# Nanobody design against a Lentilactobacillus 2'-5' RNA ligase

A tyrosine on a β-strand, flanked by a tryptophan and a loop phenylalanine, marks the site this nanobody (VHH) addresses on the 2'-5' RNA ligase from Lentilactobacillus. All structures and outcomes here are predictions from computer models of the complex, not measurements.

Target sequence: MMRSILIFPKLKNIELIQDVRKEIDPLYPHIRPHISLVFPFDSAAPDHDLIDQLSTTLASFPSFDATFSRVTGDPRSGYIWLAANKGRAEIQSIHDQLYSNPLLAPFKRNDLPYIPHITIGQVQSRKQAQIEISKLQLKGFHCSTRINTVSIERILESDDSDEFYQQKLI

Starting nanobody: QVQLVETGGGLVQPGGSLKLSCAASGSRITFYKMGWYRQAPGKQRELVATMDSVGRTYSEDSVKGRFTISRDNAKNTVYLQMNSLKPEDTAVYYCNADDLRIIGLEYWGQGTQVTVSS

Backbone model:
Amino acid sequence: MMRSILIFPKLKNIELIQDVRKEIDPLYPHIRPHISLVFPFDSAAPDHDLIDQLSTTLASFPSFDATFSRVTGDPRSGYIWLAANKGRAEIQSIHDQLYSNPLLAPFKRNDLPYIPHITIGQVQSRKQAQIEISKLQLKGFHCSTRINTVSIERILESDDSDEFYQQKLI
Amino acid sequence: QVQLVETGGGLVQPGGSLKLSCAASGSRITFYKMGWYRQAPGKQRELVATMDSVGRTYSEDSVKGRFTISRDNAKNTVYLQMNSLKPEDTAVYYCNADDLRIIGLEYWGQGTQVTVSS
Repeated sequence: MMRSILIFPKLKNIELIQDVRKEIDPLYPHIRPHISLVFPFDSAAPDHDLIDQLSTTLASFPSFDATFSRVTGDPRSGYIWLAANKGRAEIQSIHDQLYSNPLLAPFKRNDLPYIPHITIGQVQSRKQAQIEISKLQLKGFHCSTRINTVSIERILESDDSDEFYQQKLI
Repeated sequence: QVQLVETGGGLVQPGGSLKLSCAASGSRITFYKMGWYRQAPGKQRELVATMDSVGRTYSEDSVKGRFTISRDNAKNTVYLQMNSLKPEDTAVYYCNADDLRIIGLEYWGQGTQVTVSS
């Protein structure tokens, strides 16, 4: 089963992000704007085991404010994203705690640093990525939210996101 | 985990054509940005062409108009149609799958040799 753990932030100006994603994010039709915490993994673990681990890990984790205003990316893969400013340390902490769990630890990647972000595009070349990043930086994106929920999704054979569990923070 | 197997390479005369195939297993090609890269002896691996999950394509200037990337989702296979081949196109051609959800996670085939010579 393909699943992931992520945040679906509530953003007042979400349509500005969605307008960009329509043009340059191939995931636009499959999943709304999100922050990945545990990247997609294939596991036979029952849903209730993942739910119990998520609930235990986050039982005392407080809600927090986050901002996303820096348009950057990974030019190597053509990724374009809004990087976290405020709330970055909290998002990093959730990511690290989740991957310390025995059910999830085997799936942790060691080949790239984790950068908390909201993906807004994936383009086809490094040069194209640099052009799009420069263009989008001129727009002056600033997104603020309060993060109070962490979700588990199943990734369907259609590549669509099926959010089946939500864990509230305190 | 996706596994990629390239076929269709070989020896061809200048001006000739070849069609490369990349059969994928373990995952669906629509979950990835699919690509063809090539590496000539003593050179860096270079991008040739890509197709994203929604079917948008890109080709490098050196092959534009001569090479066409396509796919068959039912066969879970990506193709590179190579026309008007030149000696400069001689290289090992690699299929690549670049994950749409996991930054920097990519899979490579073992490659297929294309040789253009008289």

Numbering is sequential along each chain, not by an antibody scheme. The tyrosine is target Y79, and CDR3 starts out lying against it. Each step alters the binder and is compared with the reference, the best design so far.

## 1. F31R and R101Y

With F31R in CDR1 and R101Y in CDR3, the design ranks far worse. Binder position 31 stops packing on target D159. Y101 keeps the arginine's packing on target L27, P40 and I155, but loses its salt bridges to E153 and D159 and its backbone hydrogen bond to Y79. Either substitution could be responsible.

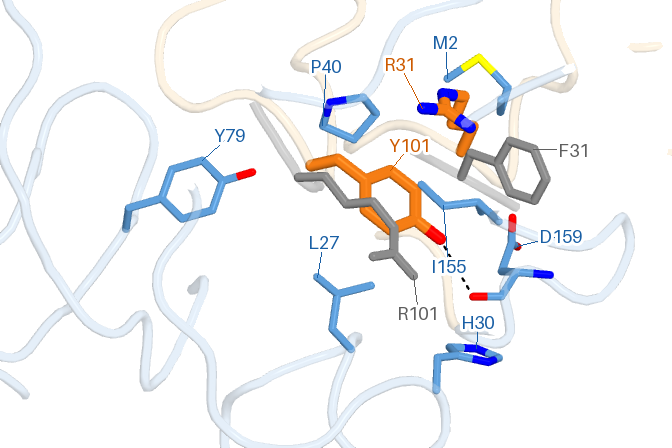
R101Y and F31R near target P40, Y79 and D159, with old side chains gray, new ones orange and target residues blue. Here and below, any dashes link polar atoms that lie close in one sampled model; only those that persist from model to model count as bonds in the text.

## 2. D98N, D99S and I103P

The CDR3 substitutions D98N, D99S and I103P greatly improve the modelled interface. Binder S99 adds a backbone hydrogen bond to target Q122. P103 stays on target Y79 and W81 and gains F39, giving up D74 and R109. Proline suits aromatic surfaces, and shedding aspartates may ease binding to an acidic site, but the contributions are not separated. This becomes the reference.

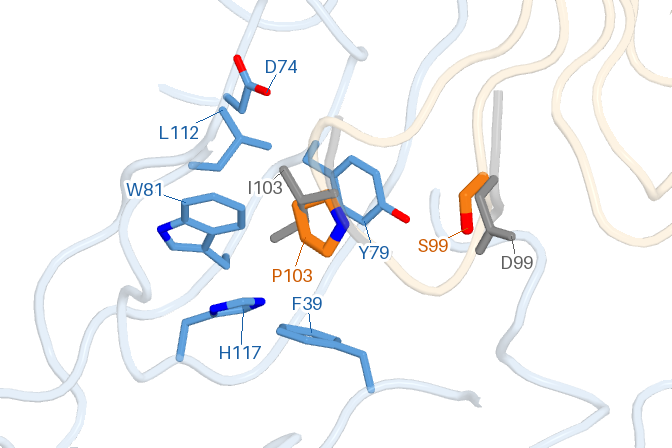
I103P and D99S with target F39, Y79 and W81.

## 3. F31H, S53Y and L100Q

Together, F31H, S53Y and L100Q are predicted to destabilize the complex severely. In CDR2, Y53 gains packing on target P26, but binder Q100 loses it on P26 and L27, and H31 mostly withdraws from E157 and D159. The lost packing may outweigh the gain.

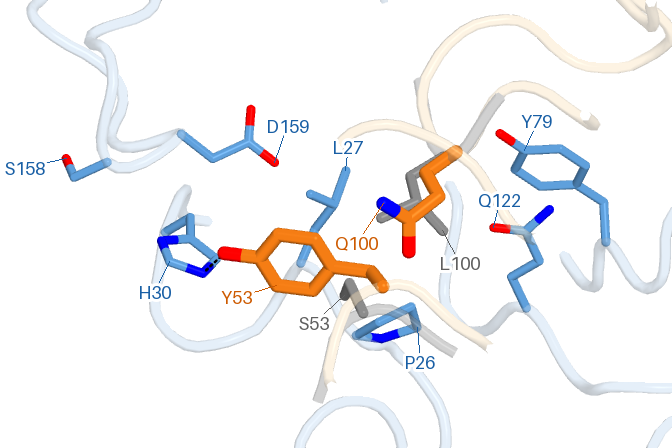
L100Q and S53Y beside target P26, L27 and Y79.

## 4. Y58R

Y58R, in CDR2, is far inferior by the score. The tyrosine lies across target Q124, S125 and Q128, whereas arginine keeps only Q124. A flat ring probably covers this polar surface better than a flexible, charged chain.

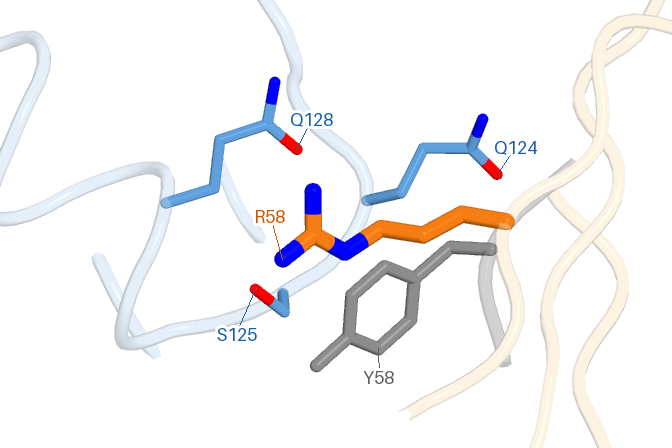
Y58R with target Q124, S125 and Q128.

## 5. D52T, V54L and G104P

The combination of D52T, V54L and G104P ranks far worse. No reliable pose emerges, so contacts cannot explain the result. In the reference, binder D52 packs on target P26, while V54 and G104 only graze the target. Proline might distort CDR3 where glycine allows it to turn.

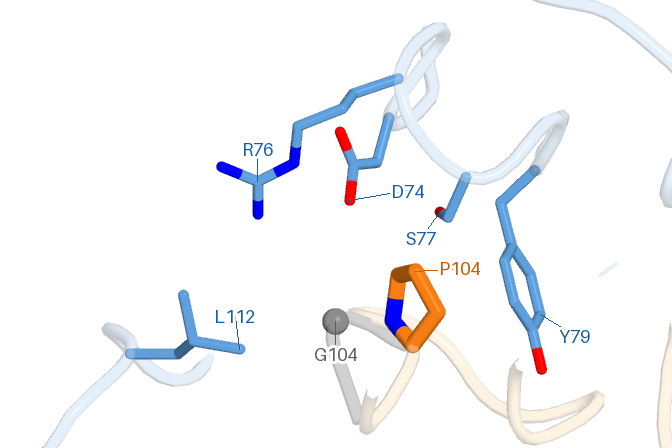
G104P near target D74, S77 and L112, with the variant laid onto the earlier design's pose.

## 6. F31R, K33F and S99F

Under F31R, K33F and S99F, the modelled interface deteriorates sharply. Binder R31 forms a salt bridge with target D159, but R101 loses its own. F33 packs on target P26, Q122 and Q124, yet cannot replace the lysine's hydrogen bonds to the S77 and V123 backbone. F99 loses its backbone bonds to target Y79 and Q122. Added packing seems a poor exchange for these bonds.

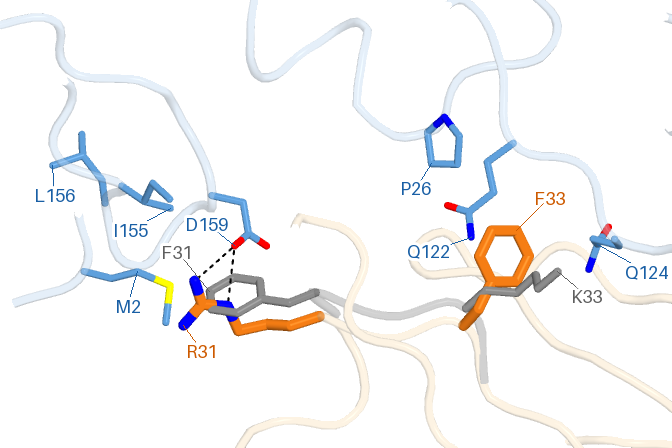
K33F and F31R with target P26, Q122, Q124 and D159.

## 7. R56W and S99K

R56W with S99K is predicted to be very harmful. W56 packs along target K22 to P26, giving up hydrogen bonds to E23 and Q124. Binder K99 leaves target Y79 and Q122 for E157 and D159. The pose shifts and binder K33 loses its hydrogen bonds, suggesting that the new contacts displace the original anchors.

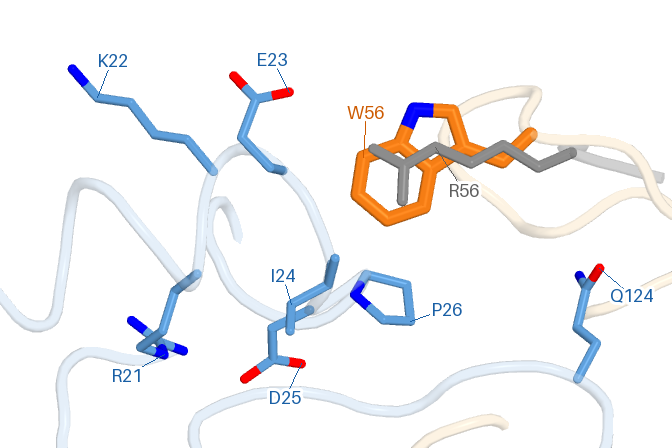
R56W along target K22, E23, I24, D25 and P26.

## 8. R101Y and P103G

Pairing R101Y with P103G gives a far worse ranking. The model finds no dependable pose to interpret. Glycine removes the ring that rests on target F39, Y79 and W81 and may loosen CDR3, though its effect is not isolated.

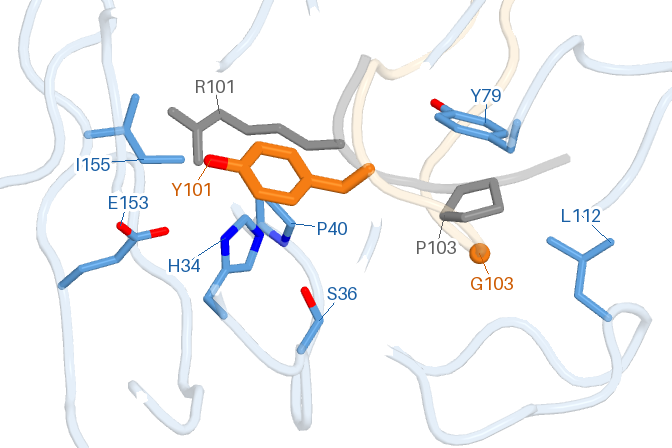
R101Y and P103G with target P40, Y79 and I155.

## 9. T57S

T57S, in CDR2, is predicted to stabilize the complex. The threonine only brushes target Q124, and serine makes no lasting contact. Nearby, however, binder T50 and D52 gain hydrogen bonds to Q124, and V54 packs on target P26. Removing a methyl group may let the loop settle. This is the new reference.

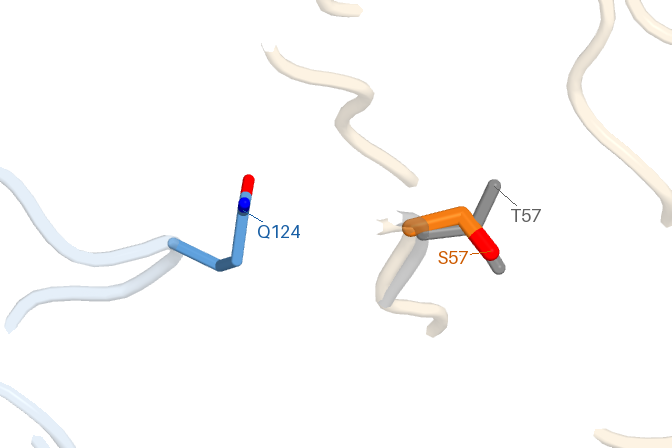
T57S beside target Q124.

## 10. R101L, P103R and L105D

A design carrying R101L, P103R and L105D is far inferior by the score. Its pose is too uncertain to read. The substitutions remove the charge that pairs with target E153 and D159, and introduce charges where the binder packs on the aromatic patch and R109. Any of these could contribute.

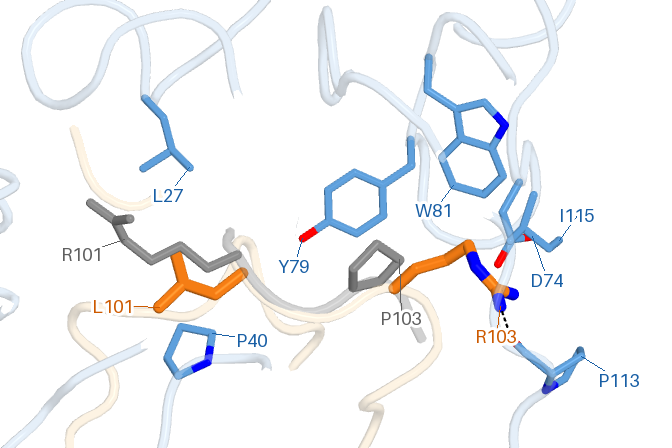
R101L and P103R with target P40, Y79 and W81.

## 11. F31K and M51L

F31K with M51L ranks worse. Despite its opposite charge, K31 hardly reaches target D159, on which the phenylalanine packs. Binder position 51 has little contact either way, but its neighbors T50 and D52 lose their newly gained bonds to target Q124, so leucine may unsettle CDR2.

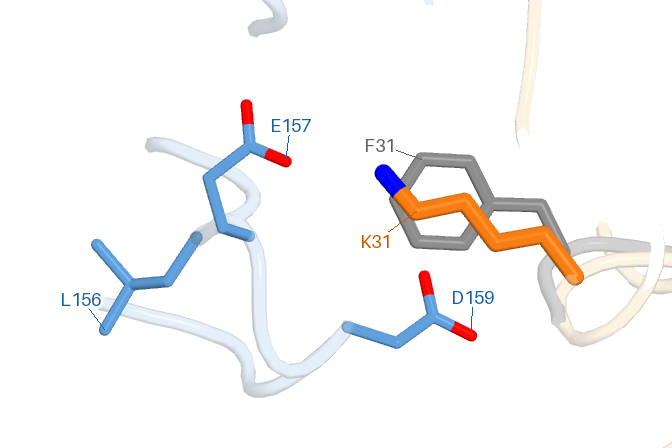
F31K near target L156, E157 and D159.

## 12. L100Q and R101Y

L100Q and R101Y together are predicted to be helpful. Both positions keep their backbone bonds to target Y79. Q100 retains packing on target P26 but not L27, and Y101 covers L27, P40 and I155. The arginine's salt bridges disappear, while binder R28 and T30 now engage target D159, and R28 also bonds to the L156 backbone.

Each substitution appeared earlier in poorly ranked designs, so context evidently matters. Here CDR1 may compensate for the lost charge. The pair joins the reference.

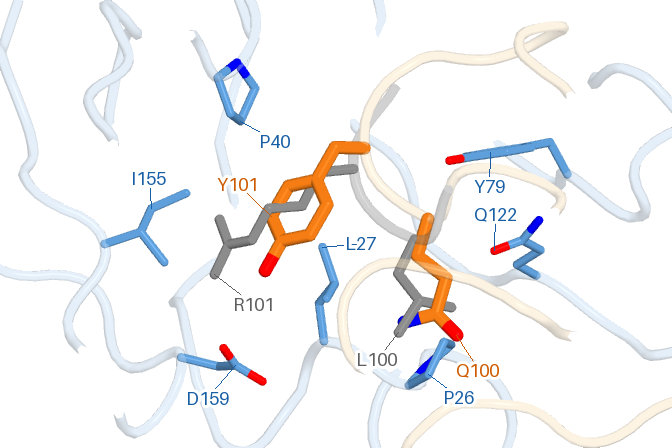
R101Y and L100Q with target P26, L27, P40, Y79 and I155.

## 13. S53I, P103F and Y107E

S53I, P103F and Y107E cause a large deterioration of the modelled interface. I53 gains target P26 and L27, and position 107 stays peripheral. F103 reaches target D74, P113 and I115 but leaves F39. CDR1 loses contacts with target L156 and D159, perhaps because the added bulk reseats the binder.

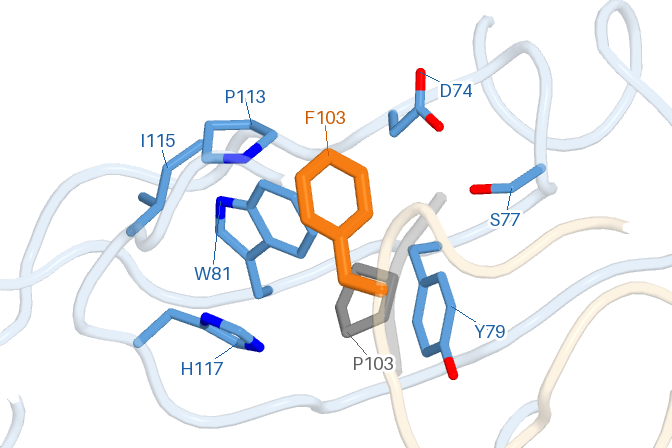
P103F among target D74, Y79, W81, P113 and I115.

## 14. K33F, R56S and Y107S

With K33F, R56S and Y107S, the complex is predicted to be much less stable. F33 again trades hydrogen bonds to target S77 and V123 for packing. S56 loses the arginine's bonds to the backbone of target K22 and E23, and S107 has no steady contact. The missing hydrogen bond donors are a plausible cause.

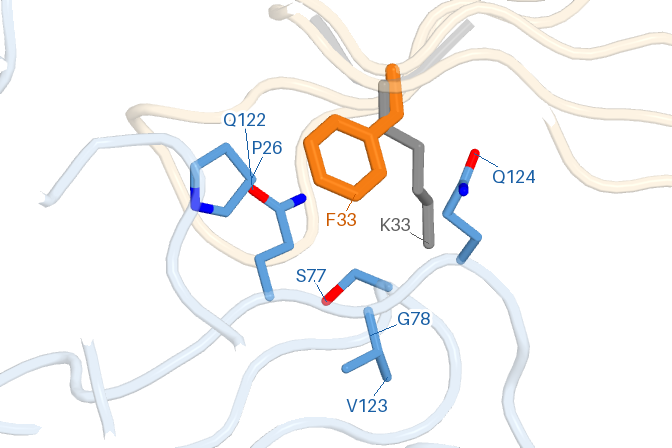
K33F with target P26, S77, V123 and Q124.

## 15. S99G

S99G ranks worse. The backbone bonds to target Y79 and Q122 survive, so the contacts do not account for it. Glycine may leave CDR3 too flexible.

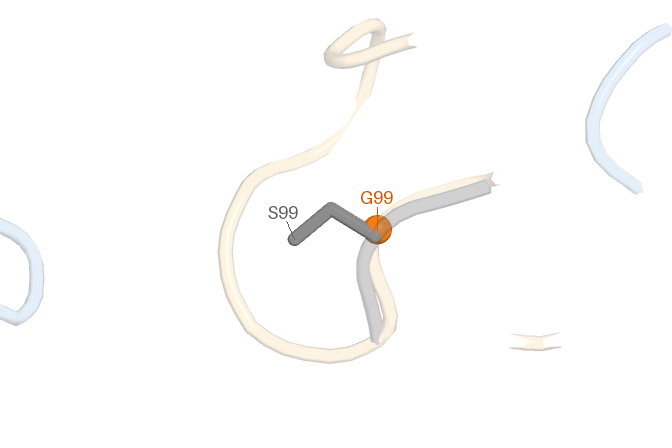
Close-up of S99G, with no target residue near enough to draw.

## 16. S99Q

S99Q is predicted to be strongly harmful. The backbone bond to target Q122 goes, as do CDR1 contacts with target L156, D159 and Q124. Alongside the other variants at binder position 99, this suggests a preference for a small side chain over a long one or none.

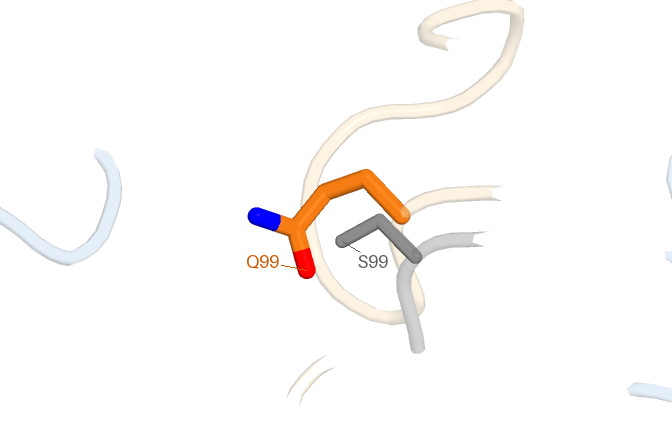
Close-up of S99Q, with no target residue within drawing range.

## The best design

The design from step 12 is the best overall and ranks far better than the start, with a confidently predicted interface. It carries T57S, D98N, D99S, L100Q, R101Y and I103P.

Final nanobody: QVQLVETGGGLVQPGGSLKLSCAASGSRITFYKMGWYRQAPGKQRELVATMDSVGRSYSEDSVKGRFTISRDNAKNTVYLQMNSLKPEDTAVYYCNANSQYIPGLEYWGQGTQVTVSS

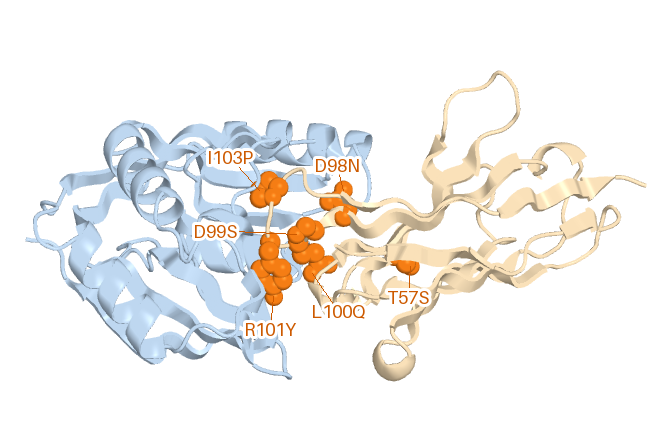
The final complex, with the target pale blue, the binder pale orange and side chains that differ from the start as orange spheres.

## What the target wants

The predictions favor a CDR3 whose backbone at positions 99 to 101 hydrogen bonds to target Y79, with a small serine at 99. The best design rests Y101 on target L27, P40 and I155, and a compact P103 on F39, Y79 and W81.

Around this core, they favor hydrogen bond donors at binder K33 and R56 for the target backbone, and an aromatic Y58 over target Q124 and S125. Serine at 57 appears to help binder T50 and D52 reach Q124. Near target D159, the preferred arrangement has binder F31 packing while R28 and T30 supply polar contacts.

The predictions argue against long side chains or glycine at binder position 99 and arginine at 58. Replacing F31, K33, R56 or P103 also fares badly, although always in combination with other substitutions. Extra packing is not expected to pay when it costs established hydrogen bonds.